Q: The target is an HTH cro/C1-type domain-containing protein, with this sequence: MTEQFSRWDSAEYLKTEEDMANYLDACMEEAGDDPAFIAKALGTIARARGMTQVARDAGLSRESLYRALSGEGNPEFGTILKVVKALGLKLHAST

The starting nanobody, numbered sequentially along its chain, is: QVQLQESGGGLVQAGGSLRLSCAASGNIRKLLGIGWYRQAPGKEREFVAAIIVAGITGYADSVKGRFTISRDNAKNTVYLQMNSLKPEDTAVYYCASDLGEYWGQGTQVTVSS

Co-folded model of the target and the binder:
Amino acid sequence: MTEQFSRWDSAEYLKTEEDMANYLDACMEEAGDDPAFIAKALGTIARARGMTQVARDAGLSRESLYRALSGEGNPEFGTILKVVKALGLKLHAST
Amino acid sequence: QVQLQESGGGLVQAGGSLRLSCAASGNIRKLLGIGWYRQAPGKEREFVAAIIVAGITGYADSVKGRFTISRDNAKNTVYLQMNSLKPEDTAVYYCASDLGEYWGQGTQVTVSS
Repeated sequence: MTEQFSRWDSAEYLKTEEDMANYLDACMEEAGDDPAFIAKALGTIARARGMTQVARDAGLSRESLYRALSGEGNPEFGTILKVVKALGLKLHAST
Repeated sequence: QVQLQESGGGLVQAGGSLRLSCAASGNIRKLLGIGWYRQAPGKEREFVAAIIVAGITGYADSVKGRFTISRDNAKNTVYLQMNSLKPEDTAVYYCASDLGEYWGQGTQVTVSS
């Protein structure tokens, strides 16, 4: 059996708050109507900031944060807003 | 749910070029990025290159300047352009999604001296 090699993680490319905001904007542009896609994008940003700290700031257990952002569930919108706030992001509308 | 299929491998002389393709199908909206790995006989699988949403790319040091990763969203396909190939680039090349959630079956690249 081959030893487990390290897997690349998109979070490794998100170093600054600006990187994270630009990443989310690009994801919203690509498929912002897809809740699973956007949840996973928020999950990438959460990994970049640190899942334990983000869960604390959002008022969630680490397991609950993981499930909400896995793209496999249907988290409540209130939960998503707590995560967005915990990530230090602000939502804006444009046309 | 997502299938990844590599193509474009083959035999090429040192100094030559190949372009690998990774076509995604199924529920592709779950993909935030596609990367390439390679595994030579008797060696561990190693990262080669990745492209993610926002167009951010990353490369292993051993391939920088020789390999270019790109994507065609209309075709749901990621390409790895491999130039200035060396015998040490000989390997099975795999495409994979972020965090290794989905993998292709691999395509053989052989670079002869």

A: All structures and binding outcomes here come from computer prediction, not measurement.

Q: Round 1 is G35F+D98W+E101W. Nanobody G35 grazes target W8. In CDR3, D98 hydrogen-bonds to target S10 and pairs with R47, while E101 pairs with target K40. How does predicted affinity change?

A: It drops sharply, and the starting design stays. No reliable pose emerges. Three bulky rings may crowd the interface while removing two salt bridges.

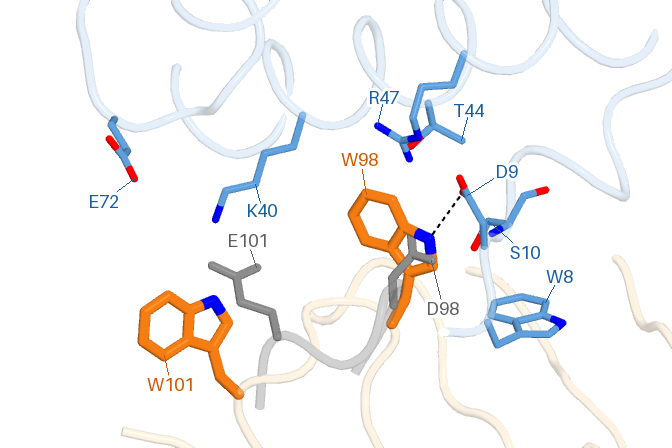
D98W+E101W near target W8, S10, K40 and R47, with old side chains gray, new ones orange and target residues blue. Each close-up shows one of several predicted models, with close polar atoms joined by dashes; the text goes by what most predictions agree on, which may be fewer bonds.

Q: Round 2 is I56K+G58S, in CDR2. I56 rests against target Y13, which G58 just brushes. Stronger binder, weaker binder or no change?

A: No predicted change, so neither is kept. Both new residues touch Y13, and K56 forms a salt bridge with target D19, but nanobody D98 loses its bridge to target R47. These may offset each other.

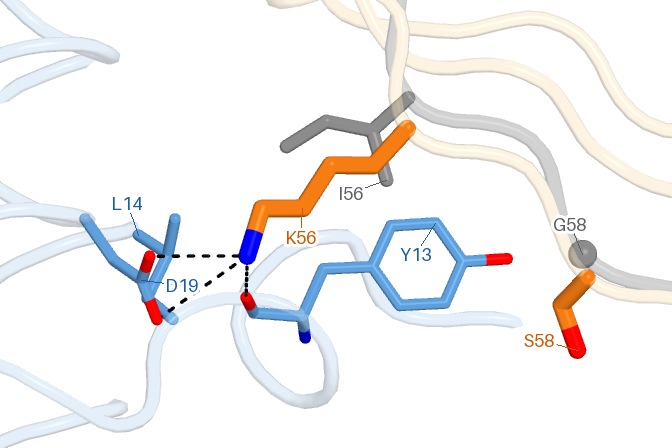
I56K+G58S beside target Y13, L14 and D19.

Q: Round 3 is L32N+S97Y. L32, in CDR1, sits against target F37, K40 and A41, and S97 skims target W8. What happens to affinity?

A: It is predicted to fall, and both are dropped. The pose is uncertain. Asparagine may be too polar for that patch, or tyrosine too large beside W8.

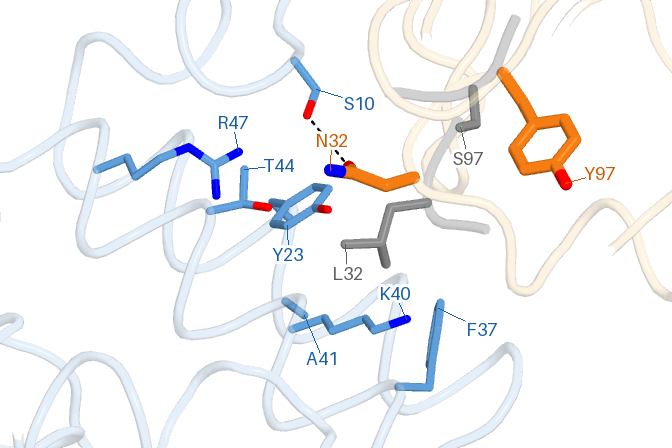
L32N+S97Y with target Y23, F37, K40 and A41.

Q: Round 4 is R29F+I56F+D98E. R29, in CDR1, touches target A31 and D34 and pairs with D33. I56 meets target Y13, and D98 target W8, S10 and R47. Is this predicted to be the better binder?

A: Yes, and it becomes the running best. F29 lies against target E30, F56 covers target Y13, L14 and D19, and E98 keeps the S10 hydrogen bonds and R47 bridge. Broader packing could explain the gain, though no single mutation can be credited.

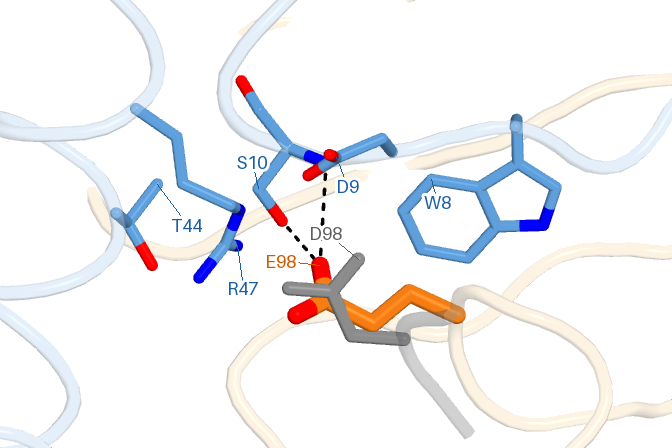
D98E among target W8, D9, S10 and R47.

Q: Round 5 is F29R+I52L. F29 touches target E30, and I52, in CDR2, nestles among target W8, S10, Y13 and Y23. Is this likely to harm binding?

A: Yes, likely harmful, so the running best stands. Without a trustworthy pose, the contacts cannot show which mutation is responsible.

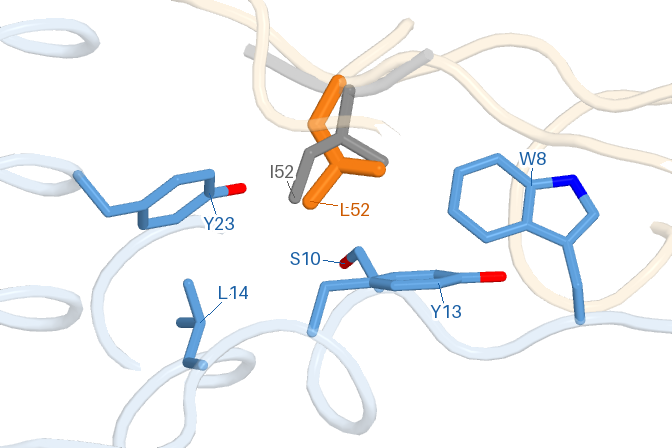
I52L among target W8, S10, Y13 and Y23.

Q: Round 6 is A54G+L99E. A54 lightly touches target N22, Y23 and A26. L99 shares a backbone hydrogen bond with target W8 and leans on D9. What is the expected outcome?

A: Probably improved binding, and both carry forward. E99 gives up those contacts for a salt bridge with target K40, while G54 only grazes A26. Nanobody Y37 also picks up target F5 and R7. Trading a greasy residue beside an acid for a charge pair plausibly helps, though the glycine may contribute.

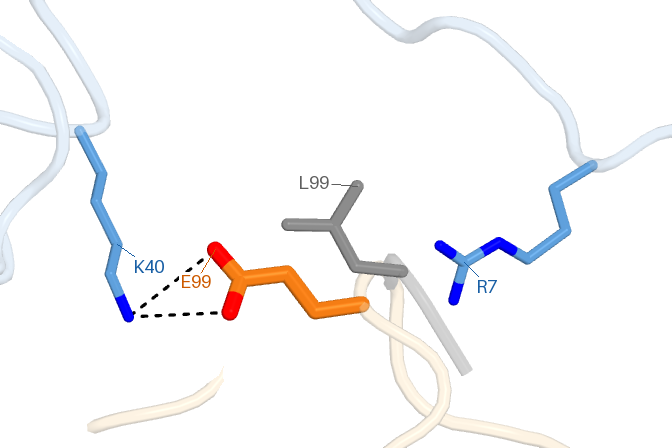
L99E near target R7 and K40, with the old binder overlaid on the new pose.

Q: Round 7 is F29R+G58N+E99L. F29 contacts target E30, G58 brushes target Y13, and E99 pairs with target K40. How does affinity change?

A: It probably decreases, and none is kept. R29 pairs with target D33 and D34, N58 meets Y13, and L99 regains its backbone bond to target W8. These apparently fail to make up for the lost K40 bridge and E30 packing, or else N58 fits poorly.

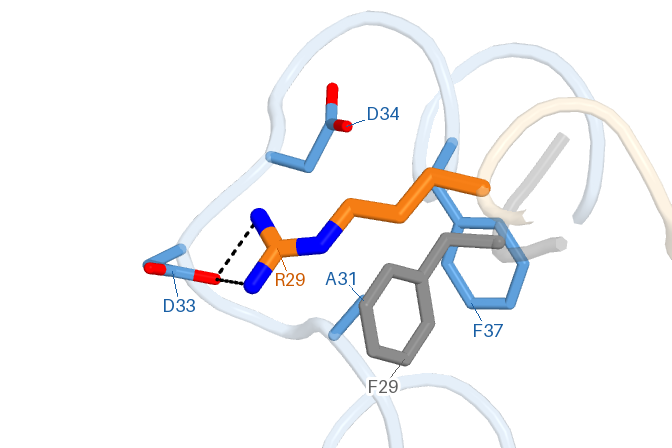
F29R near target A31, D33 and D34, with the old binder overlaid on the new pose.

Q: Round 8 is G58M alone, replacing the glycine at the edge of target Y13. Stronger, weaker or no change?

A: Much weaker in the prediction, so glycine stays. M58 presses on Y13, but nanobody A50 loses that ring and Y37 loses target F5 and R7. The added bulk seems to displace the surrounding interface.

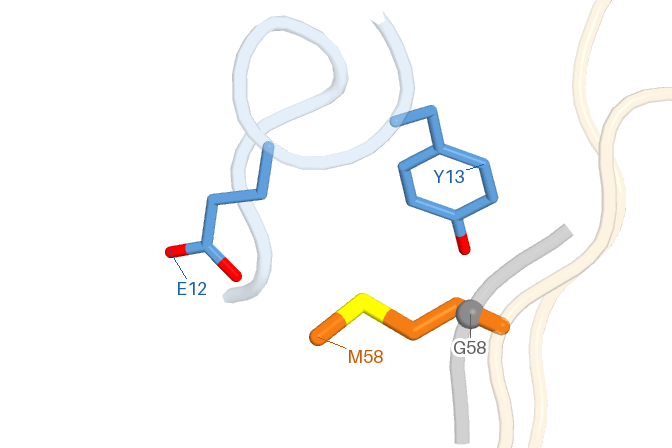
G58M beside target E12 and Y13.

Q: Round 9 is A50W+F56G+E98I. A50 touches target W8 and Y13, F56 now covers target L14, D19 and Y23, and E98 hydrogen-bonds to target S10. What does this do to affinity?

A: Predicted affinity plunges, and the set is discarded. No dependable pose forms. Crowding at nanobody position 50, lost packing at 56 and a missing hydrogen bond at 98 could each contribute.

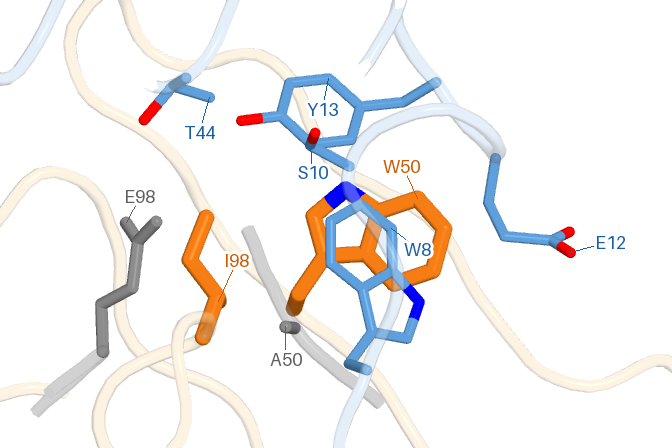
E98I+A50W around target W8, S10 and Y13.

Q: Round 10 is E98D, shortening the acid that lies against target W8 and bonds to S10. Is this variant predicted to bind better?

A: No, far worse, so E98 remains. D98 makes the same contacts, which leaves the loss unexplained. Glutamate's extra carbon may allow a less strained reach.

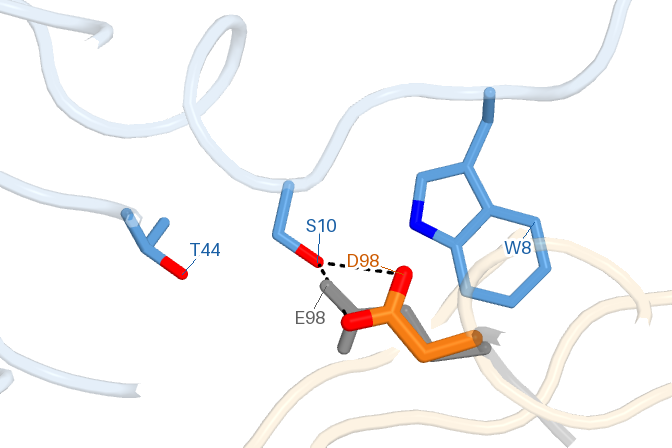
E98D beside target W8, S10 and T44.

Q: Round 11 is I52L by itself. I52 now touches target S10, Y13 and Y23. Is it likely to be harmful?

A: No, likely beneficial, and it joins the running best. L52 keeps those neighbors, while nanobody F56 gains target N22. Leucine branches farther from the backbone and may fit better between the tyrosines. Its poor showing in round 5 could reflect F29R or the different surrounding sequence.

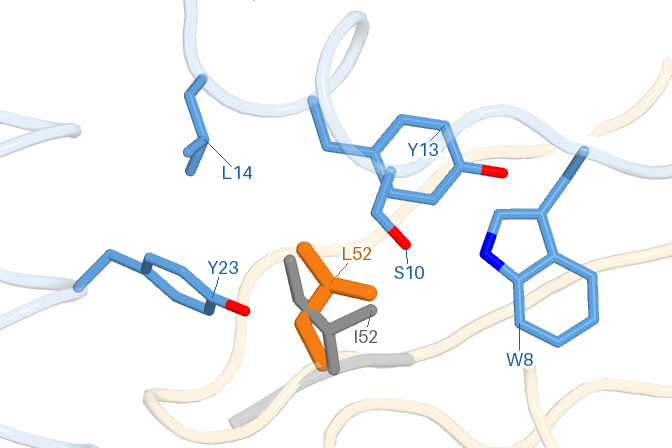
I52L with target S10, Y13, L14 and Y23.

Q: Round 12 is F29M+G58F. F29 rests on target E30, and G58 skims target Y13. What outcome is expected?

A: Probably much diminished binding, so neither stays. M29 keeps E30 and F58 meets Y13, but nanobody A50 and L52 both lose Y13, and E99 loses its bridge to target K40. This resembles G58M, suggesting crowding again, though M29 is not cleared.

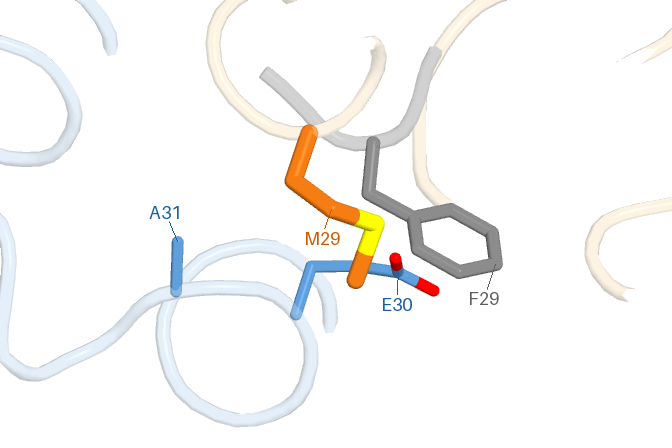
F29M beside target E30 and A31.

Q: Round 13 is T57D+G58P. Both CDR2 residues make only glancing contact with target Y13. How does affinity change?

A: It probably falls steeply, and both are dropped. D57 finds no lasting partner. P58 touches Y13, while nanobody A50 loses it and L52 loses target Y23. Proline's rigid ring may distort this stretch.

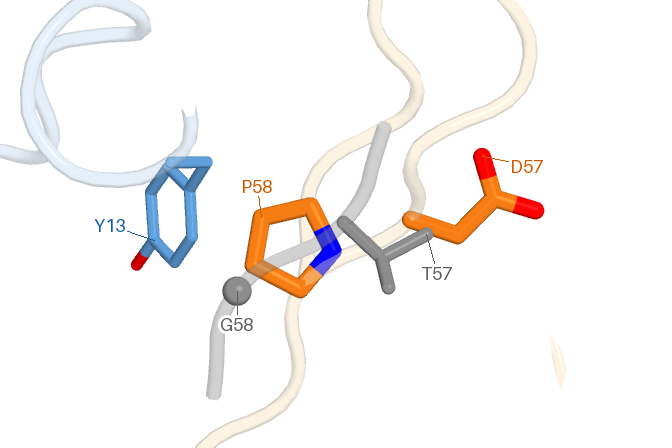
G58P+T57D next to target Y13.

Q: Round 14 is G33K+E99W. G33, in CDR1, grazes target W8, and E99 lies along target K40 in a salt bridge. Stronger, weaker or no change?

A: Far weaker by prediction, so the running best holds. The pose is unresolved. Lysine may lack room near W8, and tryptophan cannot replace the charge pair.

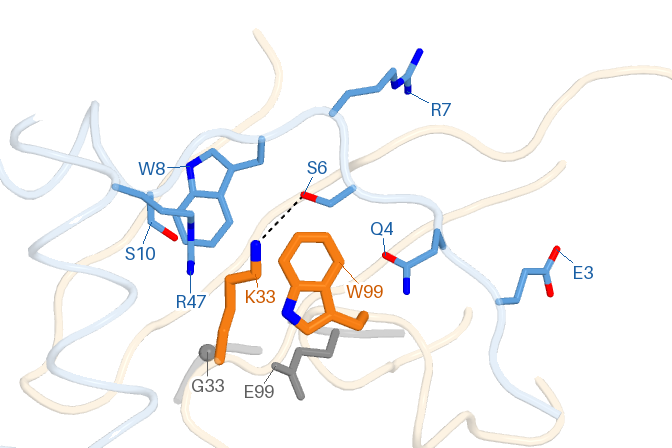
G33K+E99W near target R7, W8, S10 and R47.

Q: Round 15 is E98P+G100R, in CDR3. E98 contacts target W8 and S10, and G100 brushes target R7. What happens to affinity?

A: A large drop is predicted, and neither is kept. P98 retains W8 but loses the S10 hydrogen bond. R100 reaches target F5 yet sits near the positive R7, and nanobody Y37 loses F5, R7 and W8. Repulsion and a stiffened loop may both matter.

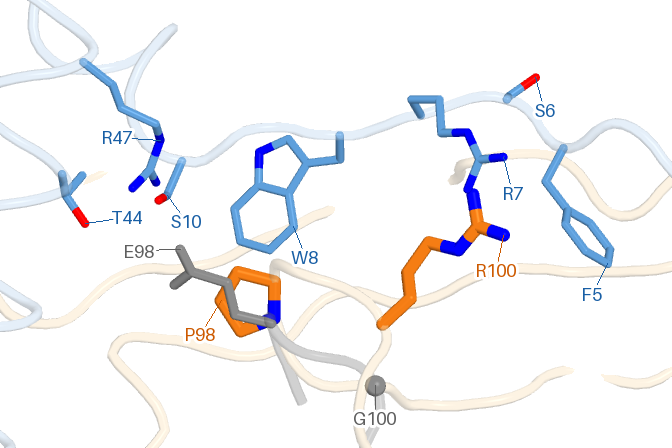
E98P+G100R among target F5, R7, W8 and S10.

Q: Round 16 is K30R, in CDR1, where the lysine pairs with target D34. Is this the better predicted binder?

A: No, it is comparable, and K30 stays. R30 pairs with target D33 instead and touches A31 and F37. This acidic patch seems to accept either positive side chain.

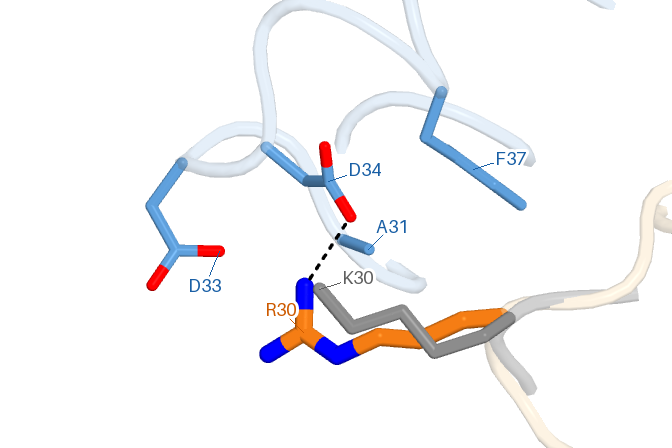
K30R near target A31, D33, D34 and F37.

Q: Round 17 is S97I. The serine lightly touches target W8. Is this likely to hurt binding?

A: Yes, likely harmful, so serine remains. I97 gets no firmer hold on W8, and although nanobody Y37 gains a hydrogen bond there, E99 loses its bridge to target K40. The branched side chain may shift CDR3.

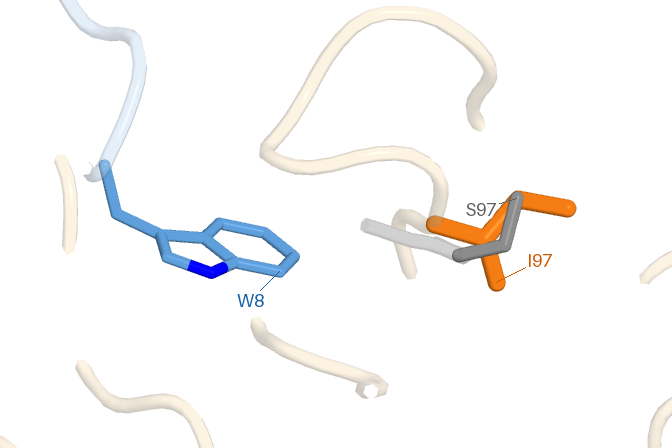
S97I beside target W8.

Q: Round 18 is E99L alone, replacing the partner of target K40. What is the expected outcome?

A: Probably far poorer binding, so E99 stays. L99 makes only a backbone hydrogen bond to target R7, and nanobody F29 loses target E30. This isolated change suggests that the K40 pairing matters, and that L99E helped in round 6.

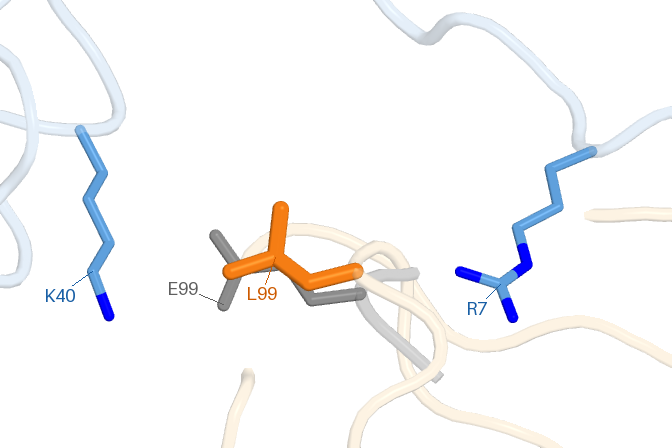
E99L near target R7 and K40.

Q: Round 19 is L32G, removing the side chain that meets target F37, K40 and A41. How does affinity change?

A: It probably declines, and leucine is retained. G32 merely skims F37, and nanobody E99 loses its K40 bridge. Leucine may both cover this patch and help position the lysine.

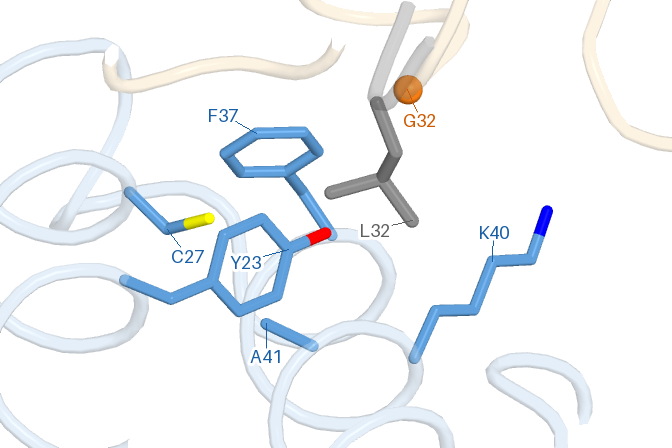
L32G with target F37, K40 and A41.

Q: Which design comes out best overall?

A: The one from round 11, carrying R29F+I52L+A54G+I56F+D98E+L99E. It has a confidently modelled interface and is predicted to bind far better than the start. Its sequence is: QVQLQESGGGLVQAGGSLRLSCAASGNIFKLLGIGWYRQAPGKEREFVAAILVGGFTGYADSVKGRFTISRDNAKNTVYLQMNSLKPEDTAVYYCASEEGEYWGQGTQVTVSS

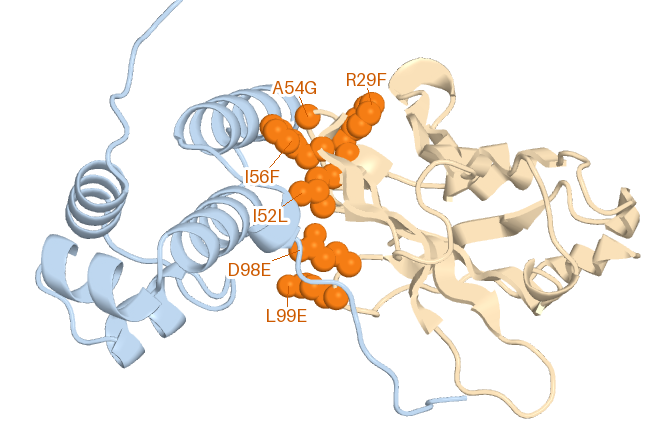
The whole final complex, with the target pale blue, the binder pale orange and side chains that differ from the start as orange spheres.

Q: What does this target want from a binder?

A: The predictions favor close nonpolar packing supported by well-placed acids. Nanobody framework residues Y37, R45, F47 and W103 enclose target F5 and W8. In CDR2, A50, L52, V53 and F56 cover the surface around target Y13 and Y23, with leucine preferred over isoleucine at 52. In CDR1, L32 supplies a hydrophobic side chain against target F37 and A41, and lysine or arginine at 30 suits target D33 and D34. Nanobody F29 and F56 belong to the best design, but their individual contributions remain uncertain.

In CDR3, the predictions favor glutamate at both 98 and 99, one bonding to target S10 and the other pairing with target K40. They disfavor shortening E98, making position 99 hydrophobic, stripping away L32, and adding bulk at 58 or 97, where larger side chains appear to cost contacts elsewhere.